# Editing a nanobody against a helical face of phosphoglycolate phosphatase

This site on a gammaproteobacterial phosphoglycolate phosphatase is a largely helical surface where leucine, isoleucine and alanine lie among glutamates and arginines. A binder has to cover the nonpolar patches while leaving the neighbouring charges paired or exposed to water. Every structure and effect reported here is computed rather than measured.

Target sequence: MICGTQPALVMFDLDGTLVDSVPDLARAVDLMLEGIGRAPAGEDKVRRWVGNGADMLVRRALAGGFEVDSDPLGGELFPIARELFLAAYAQANGRNSHIYPGVEALLEHYQAQGVPMAVVTNKPGSFTTELLDQLQLARYFPVVVAGDSLDQRKPHPAPLLHACSALGVEPDRALMIGDSKVDVEAARAAGCPVVCVSYGYNHGEAIQDAGADRVVDSLRELLPLNTQ

Starting nanobody: QVQLVESGGGLVQAGGSLRLSCAASGRTDGIVMMGWFRQAPGKERESVAAILLKSGLTHYADSVKGRFTISRDNSKNTVYLQMNSLKPEDTAVYYCAALALLLGRGLEFEKYWGQGTQVTVSS

Backbone model:
């Protein structure tokens, strides 16, 4: 039972929910890999790796896979690879990213209804702010909880609970909208209802298996249908 | 578009020291990392040390850790390699390299190489 009544707060993941940012992230990953003398990963692999923060994305790229344990060269190279990635992404961020269809319609609806909204993302704060500004989305979000805003990030519930506290909303009245099991796990741990979109990044797994309260193909599906 | 000029090579006795310099000129504002490679006769070129220009983070080959130190002077666009406790196996041509992030042809890295400077360590 999600959105049986209007939520008092709507929290959104950014990458894969509001914005398709993988083209830019993949370019930065591939530049980082080139800088350390390795073959590019490509967009398809990067889509499967996104969602657990920039450091984890770099580690997965160094490992060449989603699981990052047992890569001793990746461990030694991580600090250099991280800086190369961050330098590349600072230039790439926003160049080929775009807002998904239906997103702006839902944001306009909640804004018109006076429902506060937040971004809750594992993306680093400087890149989150820049991307929201470039795509003219920042005006919708009085609260942004980024990957380095707190000591804990999704799937830990703290980022969602922080947004709830900042806006004075109980978790069971705060809807989480995301695209991955990371979002579902965070919402469940926080006591928030959760909806996932089907078009995002769920690490190569079917989003229907992540346990969201509802899966939609477009955020337009969350708009109320009035018969007047 | 980036030129790298090395200096400081020469002949030194085992246990001695040398300091290499590499000055970058041209379009240096895109350089993110500089470093040193070396090539001994009959061997492949190998990485020696690298430094990220913004943070100063460094990386060293295991064979030179504790003996060589890379450093930078960003005001002069120059990196240095202090080589201490030199061994005959350190004999090689040492090349400066720079990795630059270029925006004019899309977002790409470009590598630049110096001409190399000979280091010879006699026993």

Numbering is sequential along each chain, with no antibody scheme applied. All edits are to the nanobody, and each design is built on and compared with the parent sequence, the best one so far.

## F109M

With F109M in CDR3, predicted binding improves. The phenylalanine lies against target L31 and G35, whereas methionine keeps only L31. Elsewhere, binder V32 reaches target L84, binder L103 reaches target R95, and binder E108 forms a salt bridge with target R27, while binder H59 stops packing against target E76. The flexible side chain may let the loop settle more favourably. This design becomes the parent sequence.

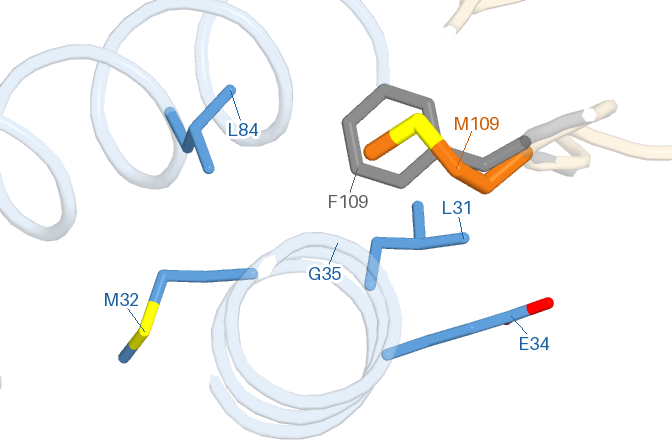
F109M is shown with the old side chain in gray, the new one in orange, and target residues including L31, G35 and L84 in blue. Throughout, dashed lines are the polar contacts of just the one model drawn; the text counts only contacts that most of the models share.

## S55R

Against the parent sequence, the S55R variant ranks lower for predicted binding. This CDR2 serine hydrogen-bonds to target E83, including through the backbone. Arginine replaces those bonds with packing and a salt bridge to the same glutamate, and binder H59 gains target L77. An exposed ion pair may not repay the cost of accommodating so long a side chain. The edit is dropped.

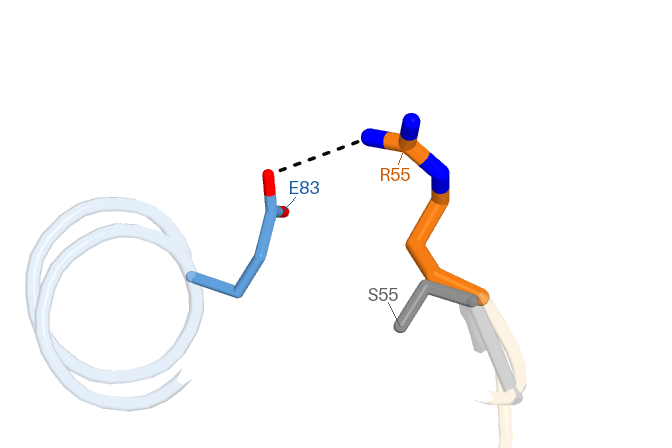
S55R is shown with target E83.

## L107D

Following L107D, the nanobody is predicted to bind far less tightly. In CDR3, L107 rests against target L31, Q91 and A92, and its backbone hydrogen-bonds to target R27. The aspartate variant has no reliable placement on the target. Despite the nearby arginine, a carboxylate probably suits this partly nonpolar spot poorly, since it is costly to strip of water. Leucine stays.

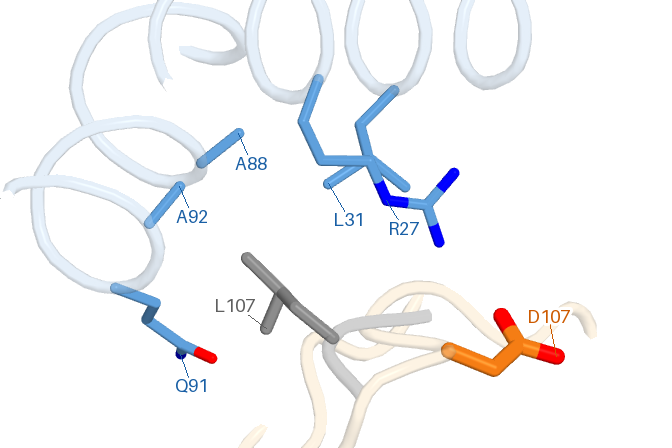
L107D is shown with target R27, L31, Q91 and A92.

## L101G

The L101G variant is expected to lose much of its affinity. In the parent sequence, this CDR3 leucine covers target A87 and A88, whose small side chains leave room for a larger partner. With glycine, the binding geometry becomes uncertain. Removing the side chain likely uncovers the patch and may also loosen the loop. The edit is discarded.

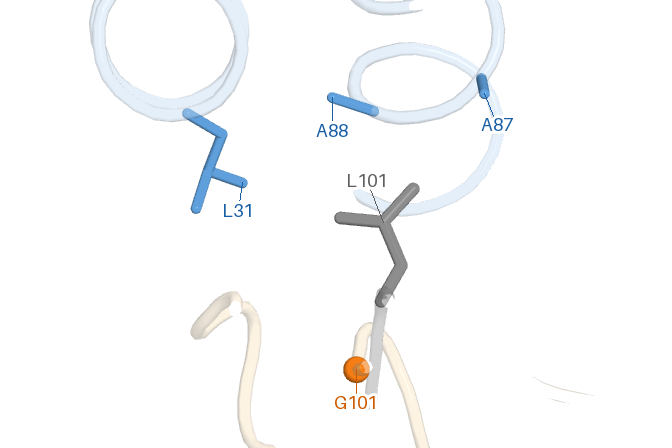
L101G is shown with target L31, A87 and A88.

## L52Y+L57V+L99M

With L52Y+L57V+L99M, predicted binding weakens sharply. In CDR2, tyrosine keeps the contacts of L52 with target I80, E83 and L84, while position 57 shifts from target P79 to I80. In CDR3, methionine keeps the contact of L99 with target G35. Binder K54 adds a backbone hydrogen bond to target E83. These contacts do not explain the loss, and no edit is isolated. The parent sequence is unchanged.

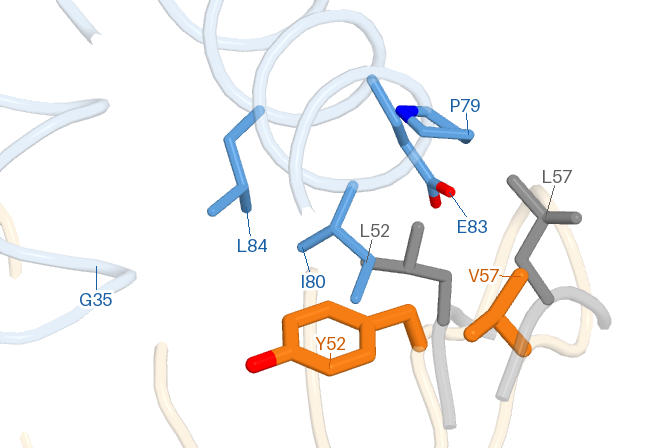
L52Y and L57V are shown with target P79, I80, E83 and L84.

## L103V+G106E+L107I

Compared with the parent sequence, the L103V+G106E+L107I variant ranks higher for predicted binding. Isoleucine preserves the packing and backbone hydrogen bond of L107 and adds target R95. Position 103 moves from target R95 to Q91, and E106 grazes R95, where glycine had no steady partner.

The backbones of binder G104 and R105 now hydrogen-bond to target R95, and binder L99 gains target L84. A better fit of CDR3 around that arginine plausibly explains the gain, though no single edit can take credit. All three enter the parent sequence.

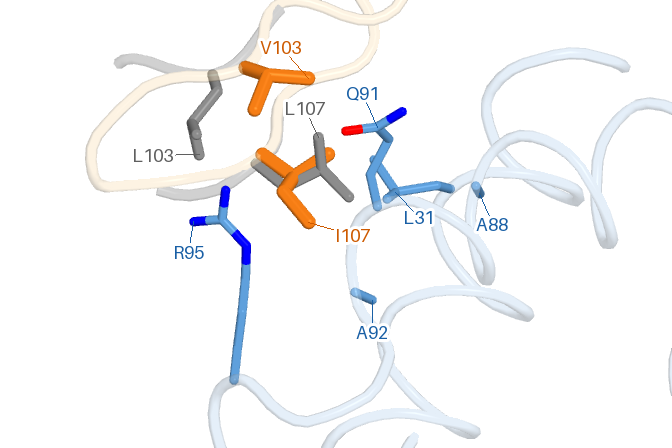
L107I and L103V are shown with target L31, Q91, A92 and R95.

## S55Y+E106W+M109R

Following S55Y+E106W+M109R, binding is predicted to be much weaker, and no dependable complex emerges. The edits replace the serine bonded to target E83, the glutamate near target R95 and the methionine against target L31. Added bulk, or a charge beside that leucine, could be responsible, but the effects cannot be separated. None is kept.

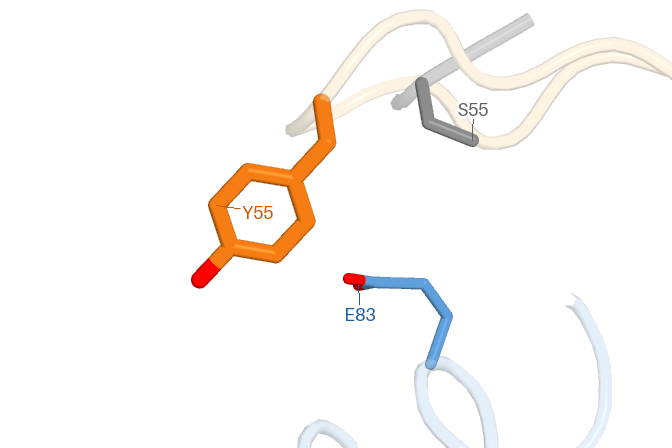
S55Y is shown with target E83.

## S55G+L99F+R105Y+E108M

The S55G+L99F+R105Y+E108M variant is predicted to roughly keep the affinity of the parent sequence. Glycine gives up the bonds to target E83, and F99 only brushes target G35, where leucine contacts both G35 and L84. Y105 retains the hydrogen bond to target R95, as suits an interaction made by the backbone. Position 108 remains marginal to target R27 and L31.

Binder M33 and H59 gain target L84 and L77, respectively, perhaps offsetting the losses, while binder D62 approaches the like-charged target E76. The parent sequence stands.

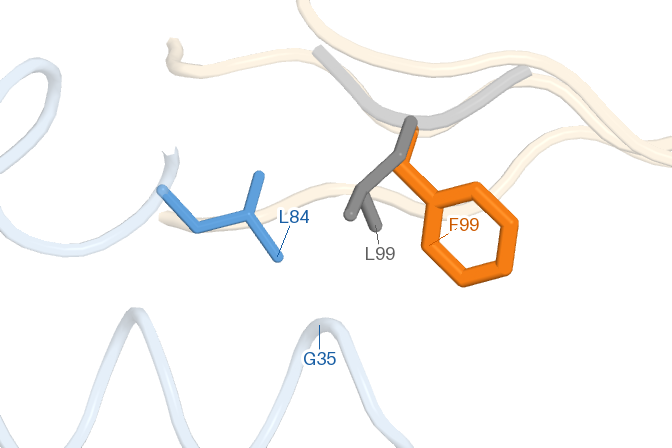
L99F is shown with target G35 and L84.

## L99K

With L99K, predicted binding holds about steady. Lysine loses the leucine's contact with target L84 but stays against G35 and hydrogen-bonds to the target backbone at E34 and G35. Binder L101 also gains target L31, and binder M109 gains target E34. Polar bonding appears to compensate for lost nonpolar contact. The edit is not carried forward.

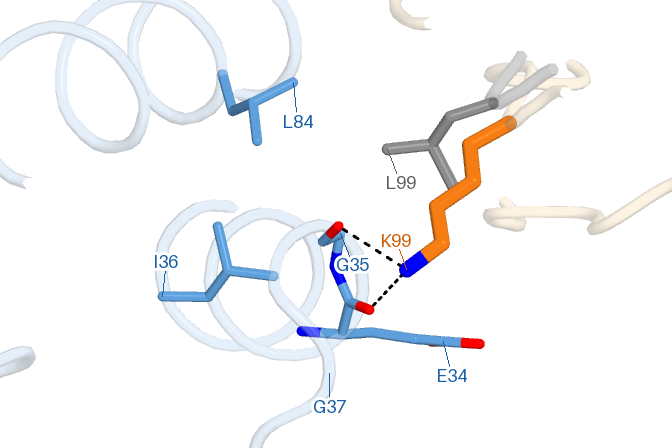
L99K is shown with target E34, G35 and L84.

## L57E

Set against the parent sequence, the L57E variant ranks about equally for predicted binding. Glutamate lies against target P79 as leucine does. Its methylene groups may supply that contact while the charge stays in water. The parent sequence keeps leucine.

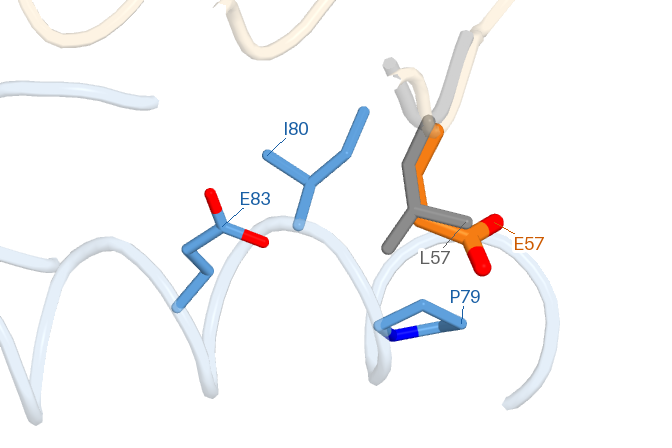
L57E is shown with target P79, I80 and E83.

## L52Y+S55E+L99D+E108Q

Following L52Y+S55E+L99D+E108Q, the nanobody is expected to bind far less tightly, and its position on the target is unresolved. In the parent sequence, L52 contacts target I80 and E83, S55 bonds to E83, L99 contacts target G35 and L84, and E108 is peripheral. Repulsion between binder E55 and target E83 is one possible cause, as are crowding by Y52 and an acid near target L84. The set is dropped.

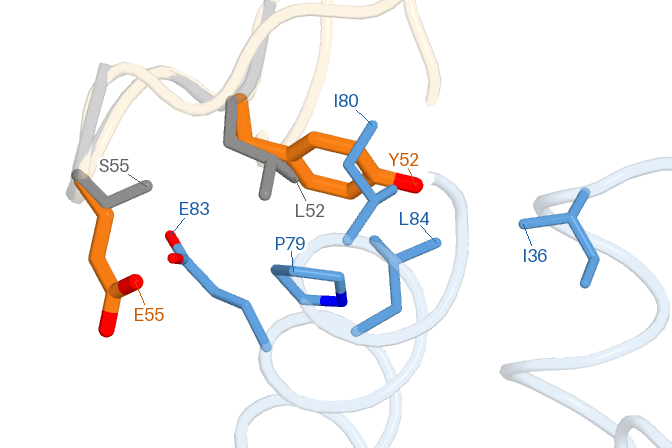
L52Y and S55E are shown with target I80, E83 and L84, with the variant laid onto the earlier design's pose.

## L52I+L57F+L101I+E108R

The L52I+L57F+L101I+E108R variant is predicted to have about the same affinity as the parent sequence. I52 adds target L84 to I80 and E83, F57 adds target E83 to P79, and I101 still covers target A87 and A88. Position 108 remains at the fringe despite its reversed charge.

Binder H59 gains target L77, but binder S55 loses its bonds to target E83, and binder D62 nears target E76. The two isoleucines seem to preserve the nonpolar coverage that leucine provides. The edits are not adopted.

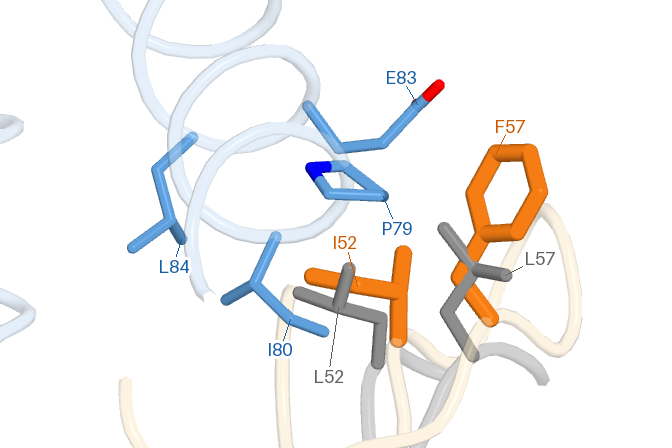
L52I and L57F are shown with target P79, I80, E83 and L84.

## K54S

With K54S in CDR2, predicted binding is essentially unchanged. Both lysine and serine make only glancing contact with target E83. Neighbouring binder S55 loses its hydrogen bonds to that glutamate, suggesting that neither those bonds nor the lysine's charge is essential. Lysine is retained.

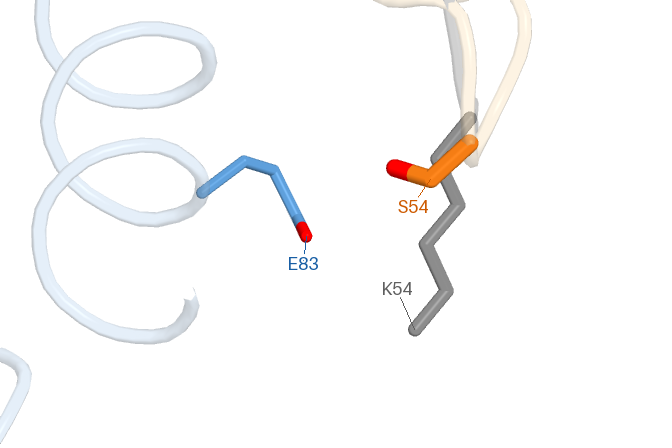
K54S is shown with target E83.

## G30V+V32Q+L53Q+L57I

Relative to the parent sequence, the G30V+V32Q+L53Q+L57I variant ranks higher for predicted binding. Positions 30 in CDR1 and 53 in CDR2 have no steady target contact before or after. Q32 only skims target L84 and A87, where valine packs against L84, and I57 keeps target P79. Binder H59 gains target L77, but that also occurs in designs that do not improve. The contacts leave the gain unexplained, although altered loop shape is a possibility. All four edits join the parent sequence.

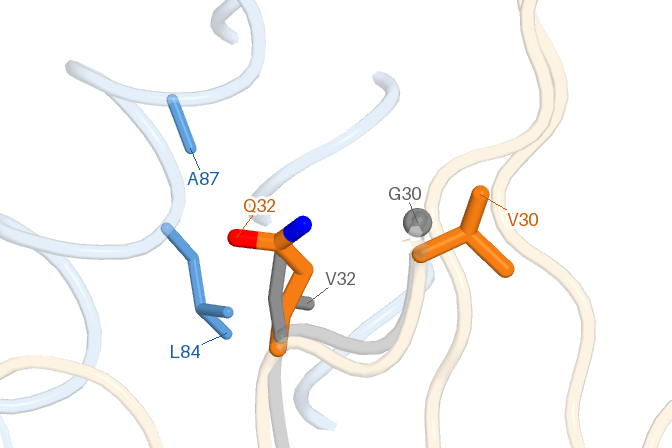
V32Q and G30V are shown with target L84 and A87.

## K111R

Following K111R in CDR3, the nanobody is predicted to bind about as tightly as the parent sequence. Lysine has no steady target contact, whereas arginine hydrogen-bonds to the backbone of target G35. Such a peripheral bond may do little more than replace one with water. The edit is not kept.

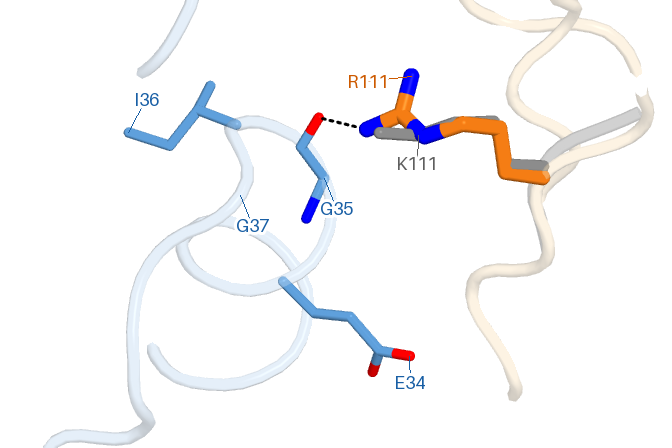
K111R is shown with target E34, G35, I36 and G37.

## L52Y+L99F+L101S+K111R

The L52Y+L99F+L101S+K111R variant is expected to lose affinity heavily, and it has no trustworthy binding geometry. The three replaced leucines cover target I80 and E83, G35 and L84, and A87 and A88, respectively, while K111 has no steady partner. K111R is neutral alone and L99F is tolerated in another combination, so suspicion falls on L52Y and L101S. Serine, like glycine, probably leaves the alanine patch uncovered. The parent sequence remains in place.

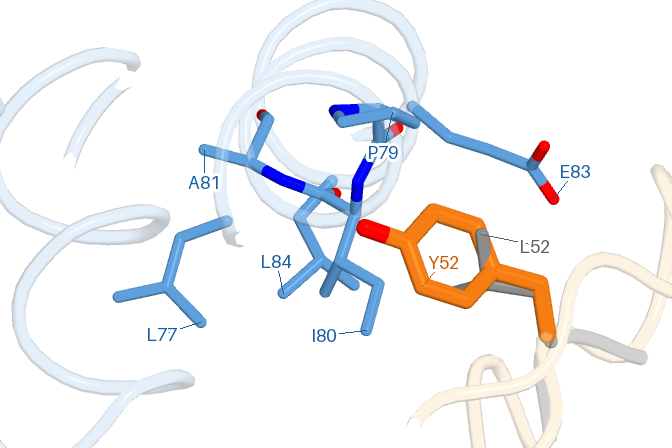
L52Y is shown with target I80, E83 and L84, with the variant laid onto the earlier design's pose.

## The resulting nanobody

The best design overall carries G30V+V32Q+L53Q+L57I+L103V+G106E+L107I+F109M. Its predicted binding is far better than that of the starting nanobody, and its interface is modelled with confidence.

Final sequence: QVQLVESGGGLVQAGGSLRLSCAASGRTDVIQMMGWFRQAPGKERESVAAILQKSGITHYADSVKGRFTISRDNSKNTVYLQMNSLKPEDTAVYYCAALALLVGREIEMEKYWGQGTQVTVSS

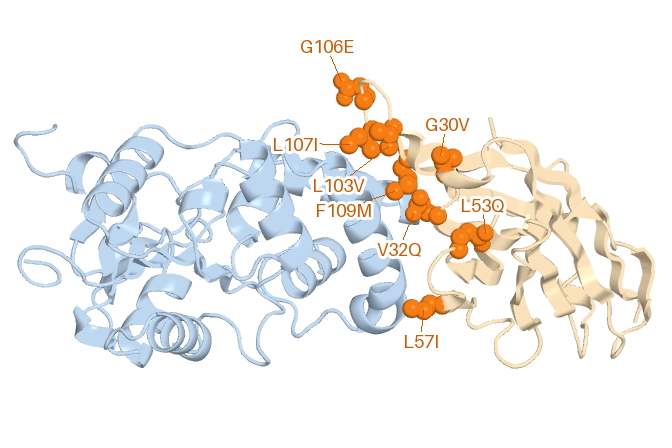
The whole final complex is shown with the target in pale blue, the binder in pale orange, and side chains that differ from the start as orange spheres.

## What the target wants from a binder

The predictions favour aliphatic side chains in CDR3. Binder position 101 needs leucine or isoleucine over target A87 and A88, and position 107 needs the same against target L31, Q91 and A92. Glycine at 101 and aspartate at 107 are each very costly alone. Methionine is preferred to phenylalanine at 109, beside target L31. The target's arginines are met by the binder's backbone, R27 by position 107 and R95 by positions 104 and 105.

In CDR2, the predictions favour leucine or isoleucine at 52, against target I80 and E83. Every design with tyrosine there fares much worse, although that edit is never isolated. Position 55 appears best kept small: its hydrogen bonds to target E83 seem dispensable, but arginine lowers predicted binding, and tyrosine and glutamate occur only in designs that fall sharply.

Binder positions 54, 57, 99, 108 and 111 accept several chemistries. An added salt bridge or hydrogen bond at 55, 99 or 111 brings no predicted gain, so the predictions favour preserving nonpolar coverage over adding polar side-chain contacts around it.